# Minibinder replacements against a Salmonella LuxR family regulator

The target is a LuxR family transcriptional regulator from Salmonella enterica.

Target sequence: MTDLPQTNQTSRSREIRQGSLIVTVRDTDMLTPLELEMVCYLLQGFSLSQIACLRHRSIKTVSIQKQQACRKLGCASTATLLLALLDNGIVTLRRAGDGNRA

The starting design is a helical minibinder of 77 residues.

Starting sequence: MSEEFKNIIKEELKKLKKVMKEGGLDKEEKKSLFRIFMRQMKIAAEELGVSPEEAKEFKKETKKEMIMLMKEEAKNQ

Predicted starting complex, target first:
């Protein structure tokens, strides 16, 4: 089983493709654009250290940003992030080819 | 710490199972969603300082439950 999702689409961080599943992250008033970007990285499976490298920030700064996003979403940790996003309607799921394709 | 992590995982897995049952997802989509879930758990384990052995154990248990869920849905109706 391949562990390599379609993560090279950083320019389209609002859609995450995993096999035939498209995870769409919508704009929302709950999160700032930077917080949404953080969420997209985390859903793609990037660690906090990887995100810090990508954003040219310290790990502490990125960790604070993640905590801020999680607090607004009502999630206690990254472990609860995906389901909180689905519950809030910020994330939706669709099949590749079920309307708009990447 | 490890008890906190396990409890979080169990609660989130219950929610994930519900989404998979009610969401109209096919088998491949469920696998993909589960894979994303497991990546979130790995990141959370690192944040909480969970040992590699504890993380491996939760992974094994979580995969076992997911496999059983997919088998039940495959033969259900």
């Amino acid at each position: 089983m391949t562990d390599l999702p379609q993560t090279n689409q950083t320019s389209r961080s609002r859609e995450i493709r995993q096999g035939s599943l498209i995870v769409t992250v919508r704009d929302t008033d709950m999160l700032t654009p930077l917080e949404l970007e953080m969420v997209c990285y985390l859903l793609q499976g990037f660690s906090l250290s990887q995100i810090a490298c990508l954003r040219h920030r310290s790990i502490k700064t990125v960790s604070i940003q993640k905590q801020q996003a999680c607090r607004k979403l009502g999630c206690a940790s990254t472990a609860t992030l995906l389901l909180a996003l689905l519950d809030n309607g910020i994330v939706t799921l669709r099949r590749a080819g079920d309307g708009n394709r990447a | 710490m490890s008890e906190e992590f396990k409890n979080i995982i169990k609660e989130e897995l219950k929610k994930l199972k519900k989404v998979m049952k009610e969401g109209g997802l096919d088998k491949e989509e469920k696998k993909s969603l589960f894979r994303i879930f497991m990546r979130q758990m790995k990141i959370a384990a690192e944040e909480l300082g969970v040992s590699p052995e504890e993380a491996k154990e939760f992974k094994k248990e979580t995969k076992k439950e997911m496999i059983m869920l997919m088998k039940e849905e495959a033969k259900n109706q």

The target's site centres on helical leucines (Leu42, Leu43, Leu82, Leu83) beside a loop running from Ser77 to Thr80. Strands carrying Gln18, Leu21, Leu93 and Arg95 form one flank, and Leu48 and Lys66 the other. The binder meets this surface with its first two helices.

All structures and binding effects here are computed, and none has been measured. Each mutant is built on, and compared with, the incumbent, the best design so far.

## The leucine patch and its rim

The first mutant combines K15R and L33E. In the binder, Lys15 on helix 1 rests against the target's Leu83, and Leu33 on helix 2 against its Leu82 and Leu93. The pair compromises predicted affinity, and no reliable binding arrangement emerges. A carboxylate among leucines is the likelier cost, though neither replacement is tested alone.

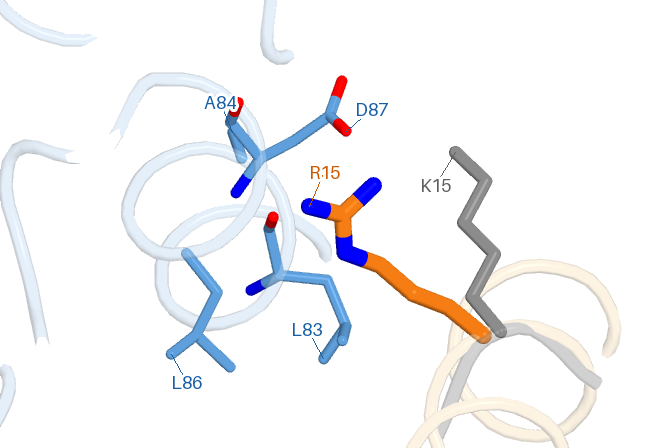
K15R, laid onto the earlier design's pose, with the old side chain gray, the new one orange and the target's Leu83, Ala84, Leu86 and Asp87 blue. In every panel, a dashed line is a polar contact in that particular model; the description keeps to bonds found in a majority of the models.

F37L and E46R both lie on helix 2, where Phe37 grazes the target's Leu82 and Leu83, and Glu46 its Ser47. With both engineered in, the binder is expected to be a looser partner. Its placement becomes uncertain, and such faint original contacts do not explain the loss.

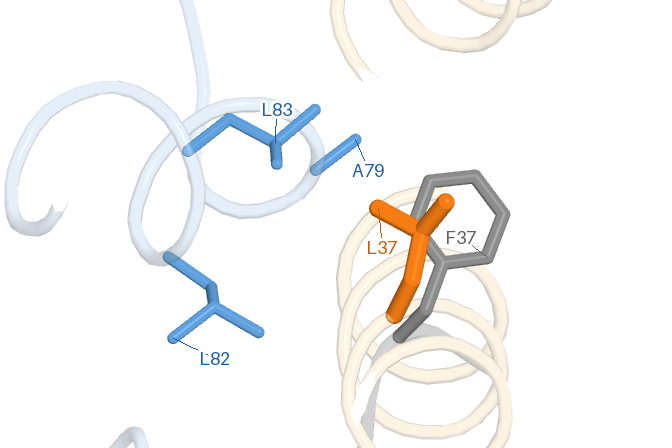
F37L beside the target's Ala79, Leu82 and Leu83.

Next come I8L and E29D. The binder's Ile8 skims the target's Ser77, Ala79 and Thr80, while Glu29 lies against its Leu21 and forms a salt bridge with its Arg95. The computed effect on binding is unfavorable, with no dependable pose. Aspartate keeps the charge but may be too short for the bridge; I8L could also contribute.

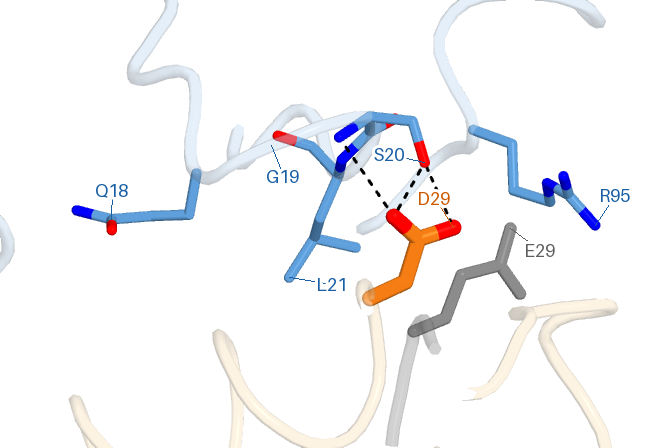
E29D near the target's Gln18, Leu21 and Arg95.

## Helix 1 and the charged flanks

E12Q changes a helix 1 glutamate that sits against the target's Thr80. Once it is made, the binder is predicted to grip far more tightly, and this mutant becomes the incumbent. Gln12 keeps the Thr80 contact. The binder's Val19, Arg35 and Phe37 now engage the target's Leu86, Gln18 and Leu82 respectively, while Gln40 leaves its Thr78. Glutamine probably sheds a charge that is costly to shield from water, while preserving shape and polarity.

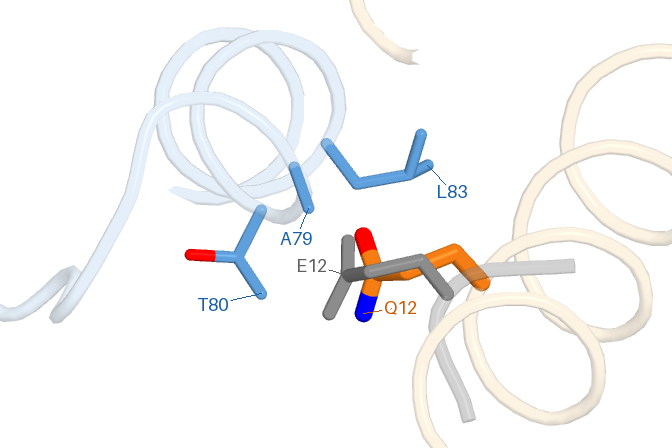
E12Q beside the target's Ala79, Thr80 and Leu83.

Q12L and V19M alter the helix 1 residues touching the target's Thr80 and Leu86. Together they appear highly detrimental to predicted binding, and the complex cannot be modelled with confidence. Leucine lacks the polar amide and methionine may crowd Leu86, but the effects are inseparable.

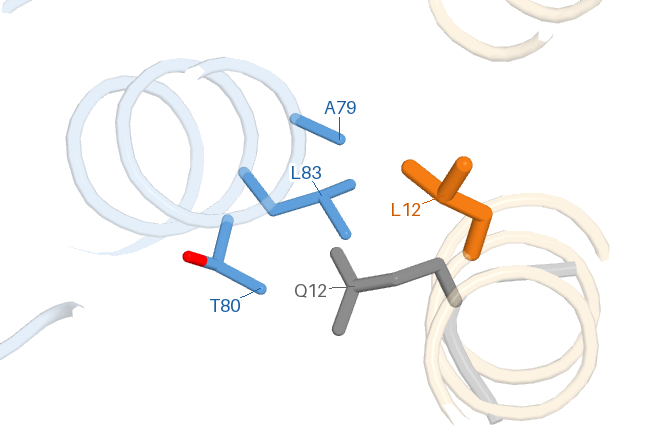
Q12L with the target's Ala79, Thr80 and Leu83.

E29R reverses the charge of the binder's partner for the target's Arg95, a residue that also touches its Leu21. With this replacement alone, the modelled complex is much less stable and has no trustworthy geometry. Repulsion between two arginines presumably takes the place of the salt bridge.

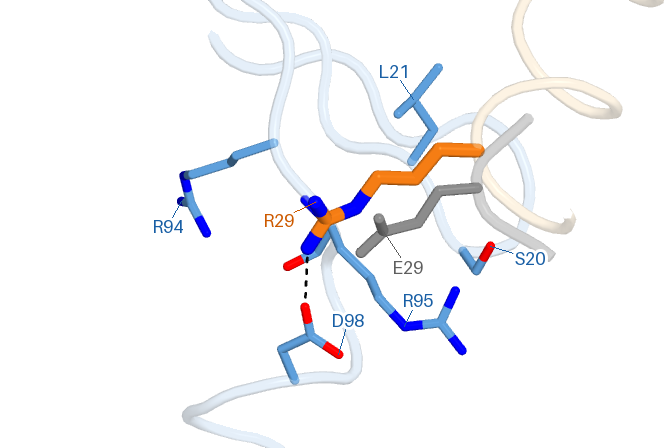
E29R near the target's Leu21, Arg94, Arg95 and Asp98.

F5Q comes with E47H. Phe5 on helix 1 brushes the target's Ala79; Glu47 on helix 2 forms a salt bridge with its Lys66 and a hydrogen bond with its Thr78. The pair severely compromises predicted affinity, leaving the pose unresolved. Mostly neutral histidine is a poor partner for lysine, which may explain this, although F5Q also removes hydrophobic bulk.

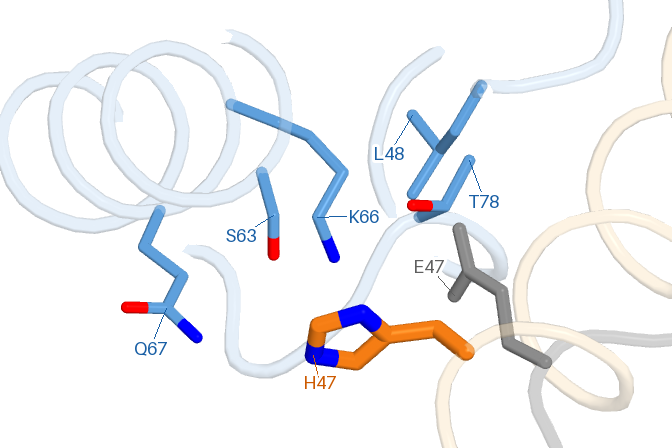
E47H among the target's Leu48, Lys66 and Thr78.

Q12Y and G23F put aromatic rings on helix 1, where Gln12 meets the target's Thr80 and Gly23 only just reaches its Arg95. The target is expected to find this mutant a far looser partner. Tyr12 contacts the target's Ala79, Thr80 and Leu83, and Phe23 its Leu93. The binder's Gln40 reaches Ala79, but Phe37 loses Leu82 and Leu83. The rings may gain their contacts at the expense of helix 2's fit.

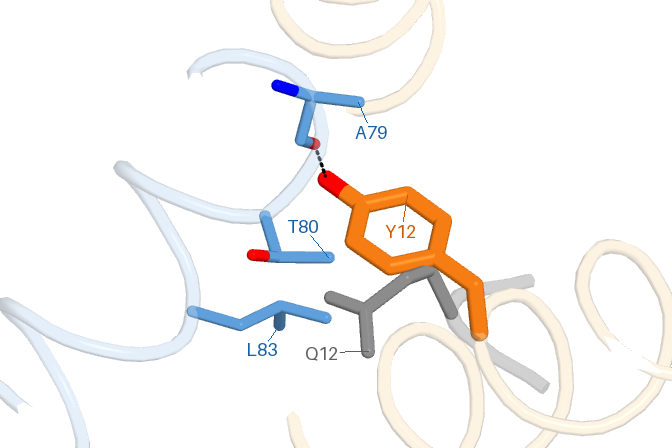
Q12Y against the target's Ala79, Thr80 and Leu83.

K15L and V19A replace the helix 1 side chains lying on the target's Leu83 and Leu86. Their computed effect is strongly unfavorable, and no credible docked arrangement results. Alanine may fall short of Leu86, though the share due to K15L is unknown.

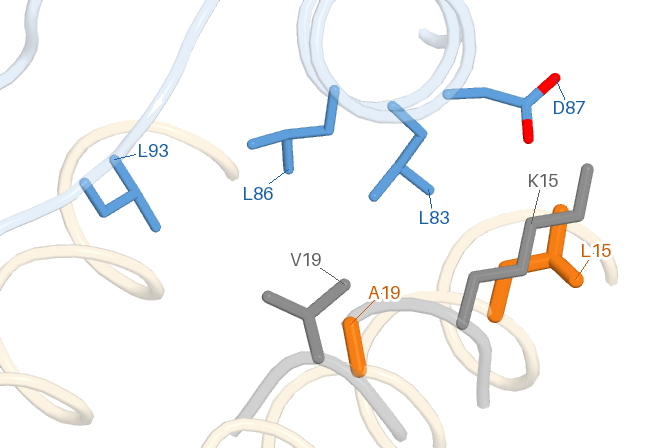
K15L and V19A near the target's Leu83, Leu86, Asp87 and Leu93.

I8F and Q12K face the target's loop, where the binder's Ile8 lightly touches Ala79 and Thr80, and Gln12 leans on Thr80. Once both are made, the predicted grip is much looser and the pose doubtful. Lysine returns a charge to position 12, plausibly a liability as with glutamate, and phenylalanine may crowd the loop.

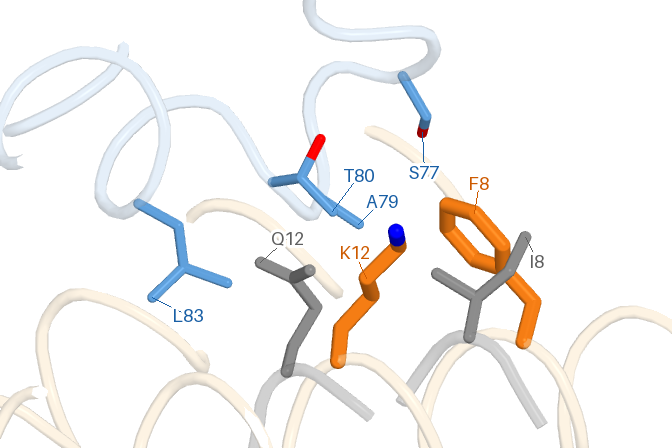
I8F and Q12K beside the target's Ser77, Ala79, Thr80 and Leu83.

## The middle of helix 2 and the neighbouring helix 1 face

Q40N shortens a binder side chain that hydrogen-bonds to the backbone of the target's Leu42 and touches its Leu43. It appears inconsequential for predicted binding, and the incumbent stays. Asn40 keeps the hydrogen bond and trades Leu43 for Thr78, suggesting that exact length matters little here.

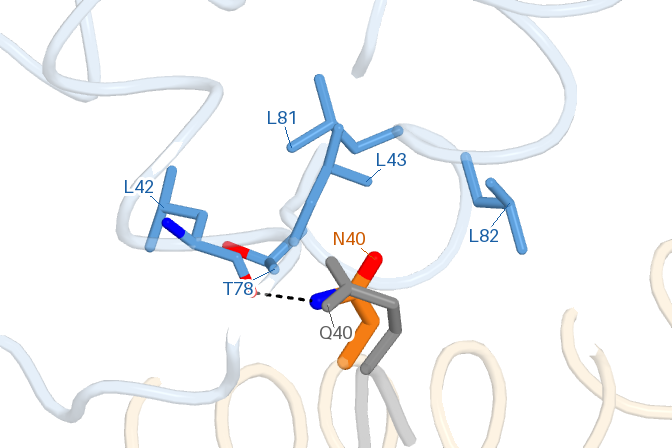
Q40N among the target's Leu42, Leu43 and Thr78.

Q40P removes that amide, and I43L accompanies it, changing a binder residue that contacts the target's Leu42, Gly45 and Thr78. Assuming the binder acquires both, the complex is predicted to be more stable, and this mutant is the new incumbent. Pro40 makes only glancing contacts, and the binder's Leu43 turns to the target's Leu48. The binder's Ile36 moves from Leu82 to the target's Ile16 and Val23, while Arg39 loosens its contact with Gly45 and bonds to the target's Arg17 backbone. Proline often bends helices, so helix 2 may be reseating, but neither replacement can claim the gain alone.

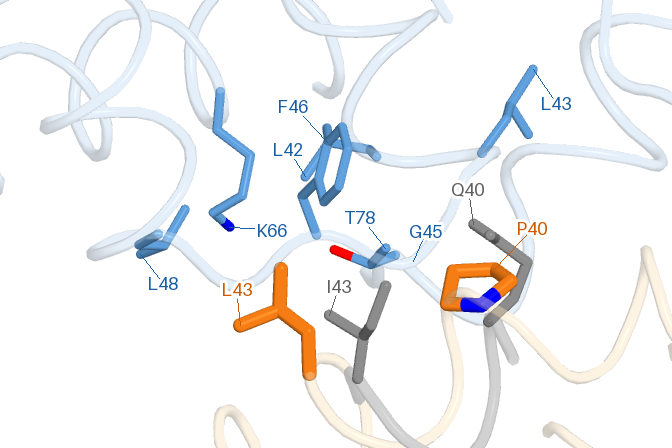
Q40P and I43L near the target's Leu42, Leu43, Gly45, Leu48 and Thr78.

Q12L returns, now with L16W. On helix 1, Gln12 meets the target's Thr80 and Leu16 grazes its Leu83. The pair sharply compromises computed affinity, and no convincing pose is found. Both Leu12 mutants fare badly, which casts suspicion on leucine, though bulky tryptophan could be enough here.

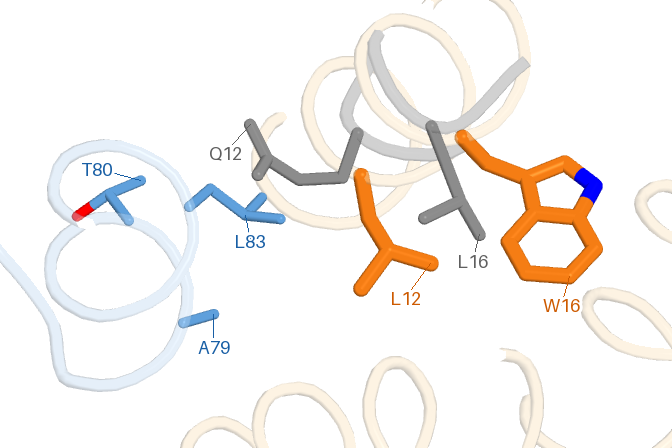
Q12L and L16W facing the target's Ala79, Thr80 and Leu83.

F5W and R39E follow. The binder's Phe5 skims the target's Ala79, while Arg39 hydrogen-bonds to its Gln18 and Arg17 backbone and lies along its Gln44. This mutant is expected to be a much looser partner. Trp5 settles on Ala79 and the binder's Leu16 on Leu83, but Ile36 loses the target's Ile16. Glu39 touches Gln44 and Gly45 without either hydrogen bond. Losing arginine's hydrogen-bond donors is a likely cost, though it is not isolated.

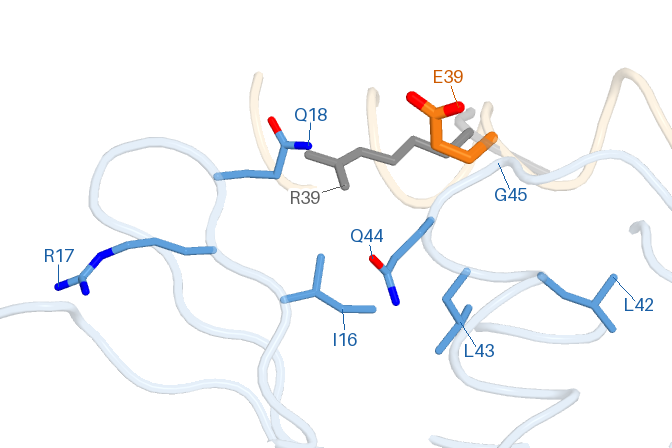
R39E among the target's Arg17, Gln18, Gln44 and Gly45.

I36V and M41V trim helix 2, where Ile36 contacts the target's Ile16, Gln18 and Val23, and Met41 its Ala79. The predicted effect is favorable, so both pass into the incumbent. Val36 keeps Gln18 and Val23 and exchanges Ile16 for the target's Leu43; Val41 keeps Ala79. The binder's Phe5 now rests on Ala79 and Gln12 on Leu83. Arg39 switches its backbone bond from the target's Arg17 to its Leu43, and Glu47 loses a bond to the Thr78 backbone. The smaller side chains may jointly allow a closer fit.

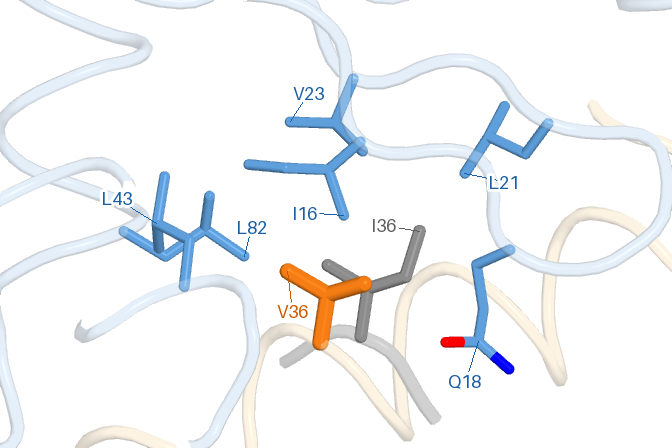
I36V near the target's Ile16, Gln18, Val23 and Leu43.

I9V and K15G trim helix 1, where Ile9 brushes the target's Ala79 and Lys15 lies on its Leu83. Once they are made, the modelled grip is about the same, and the incumbent stays. Both new residues touch those partners only faintly, and the binder's Phe37 loses Leu83. Lys15 thus seems dispensable, hinting that the earlier losses involving it owe more to L33E and V19A.

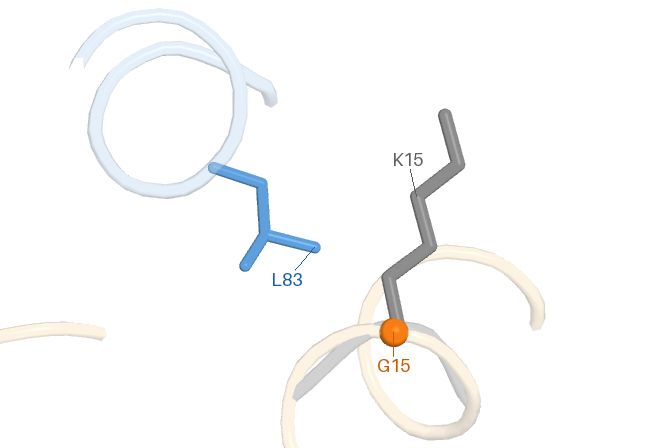
K15G opposite the target's Leu83.

## The whole interface

The best design carries E12Q, I36V, Q40P, M41V and I43L. It is predicted to bind far better than the starting design, with a confidently modelled interface.

Final sequence: MSEEFKNIIKEQLKKLKKVMKEGGLDKEEKKSLFRVFMRPVKLAAEELGVSPEEAKEFKKETKKEMIMLMKEEAKNQ

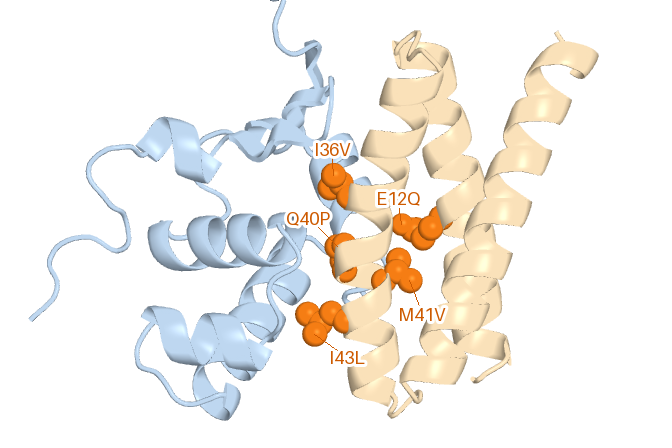
The final complex, with the target pale blue, the binder pale orange and the side chains that differ from the start as orange spheres.

The predictions favor a hydrophobic centre held between two acidic anchors. The binder's Val19, Leu33 and Phe37 cover the target's Leu86, Leu93, Leu82 and Leu83, while Glu29 and Glu47 pair with its Arg95 and Lys66. Along helix 2, they favor compact nonpolar residues: Val36 by the target's Val23, Pro40 on its Thr78 and Leu81, Val41 on its Ala79, and Leu43 on its Leu48. Arg39 supplies hydrogen bonds to the target's Gln18 and Leu43 backbone.

The clearest single preferences are neutral, polar glutamine at binder position 12, against the target's Thr80, and glutamate over arginine at 29. Evidence from paired replacements is less certain, but argues against charge at 33, altering Val19, Arg39 or Glu47, and adding large rings to helix 1, even where they make new contacts.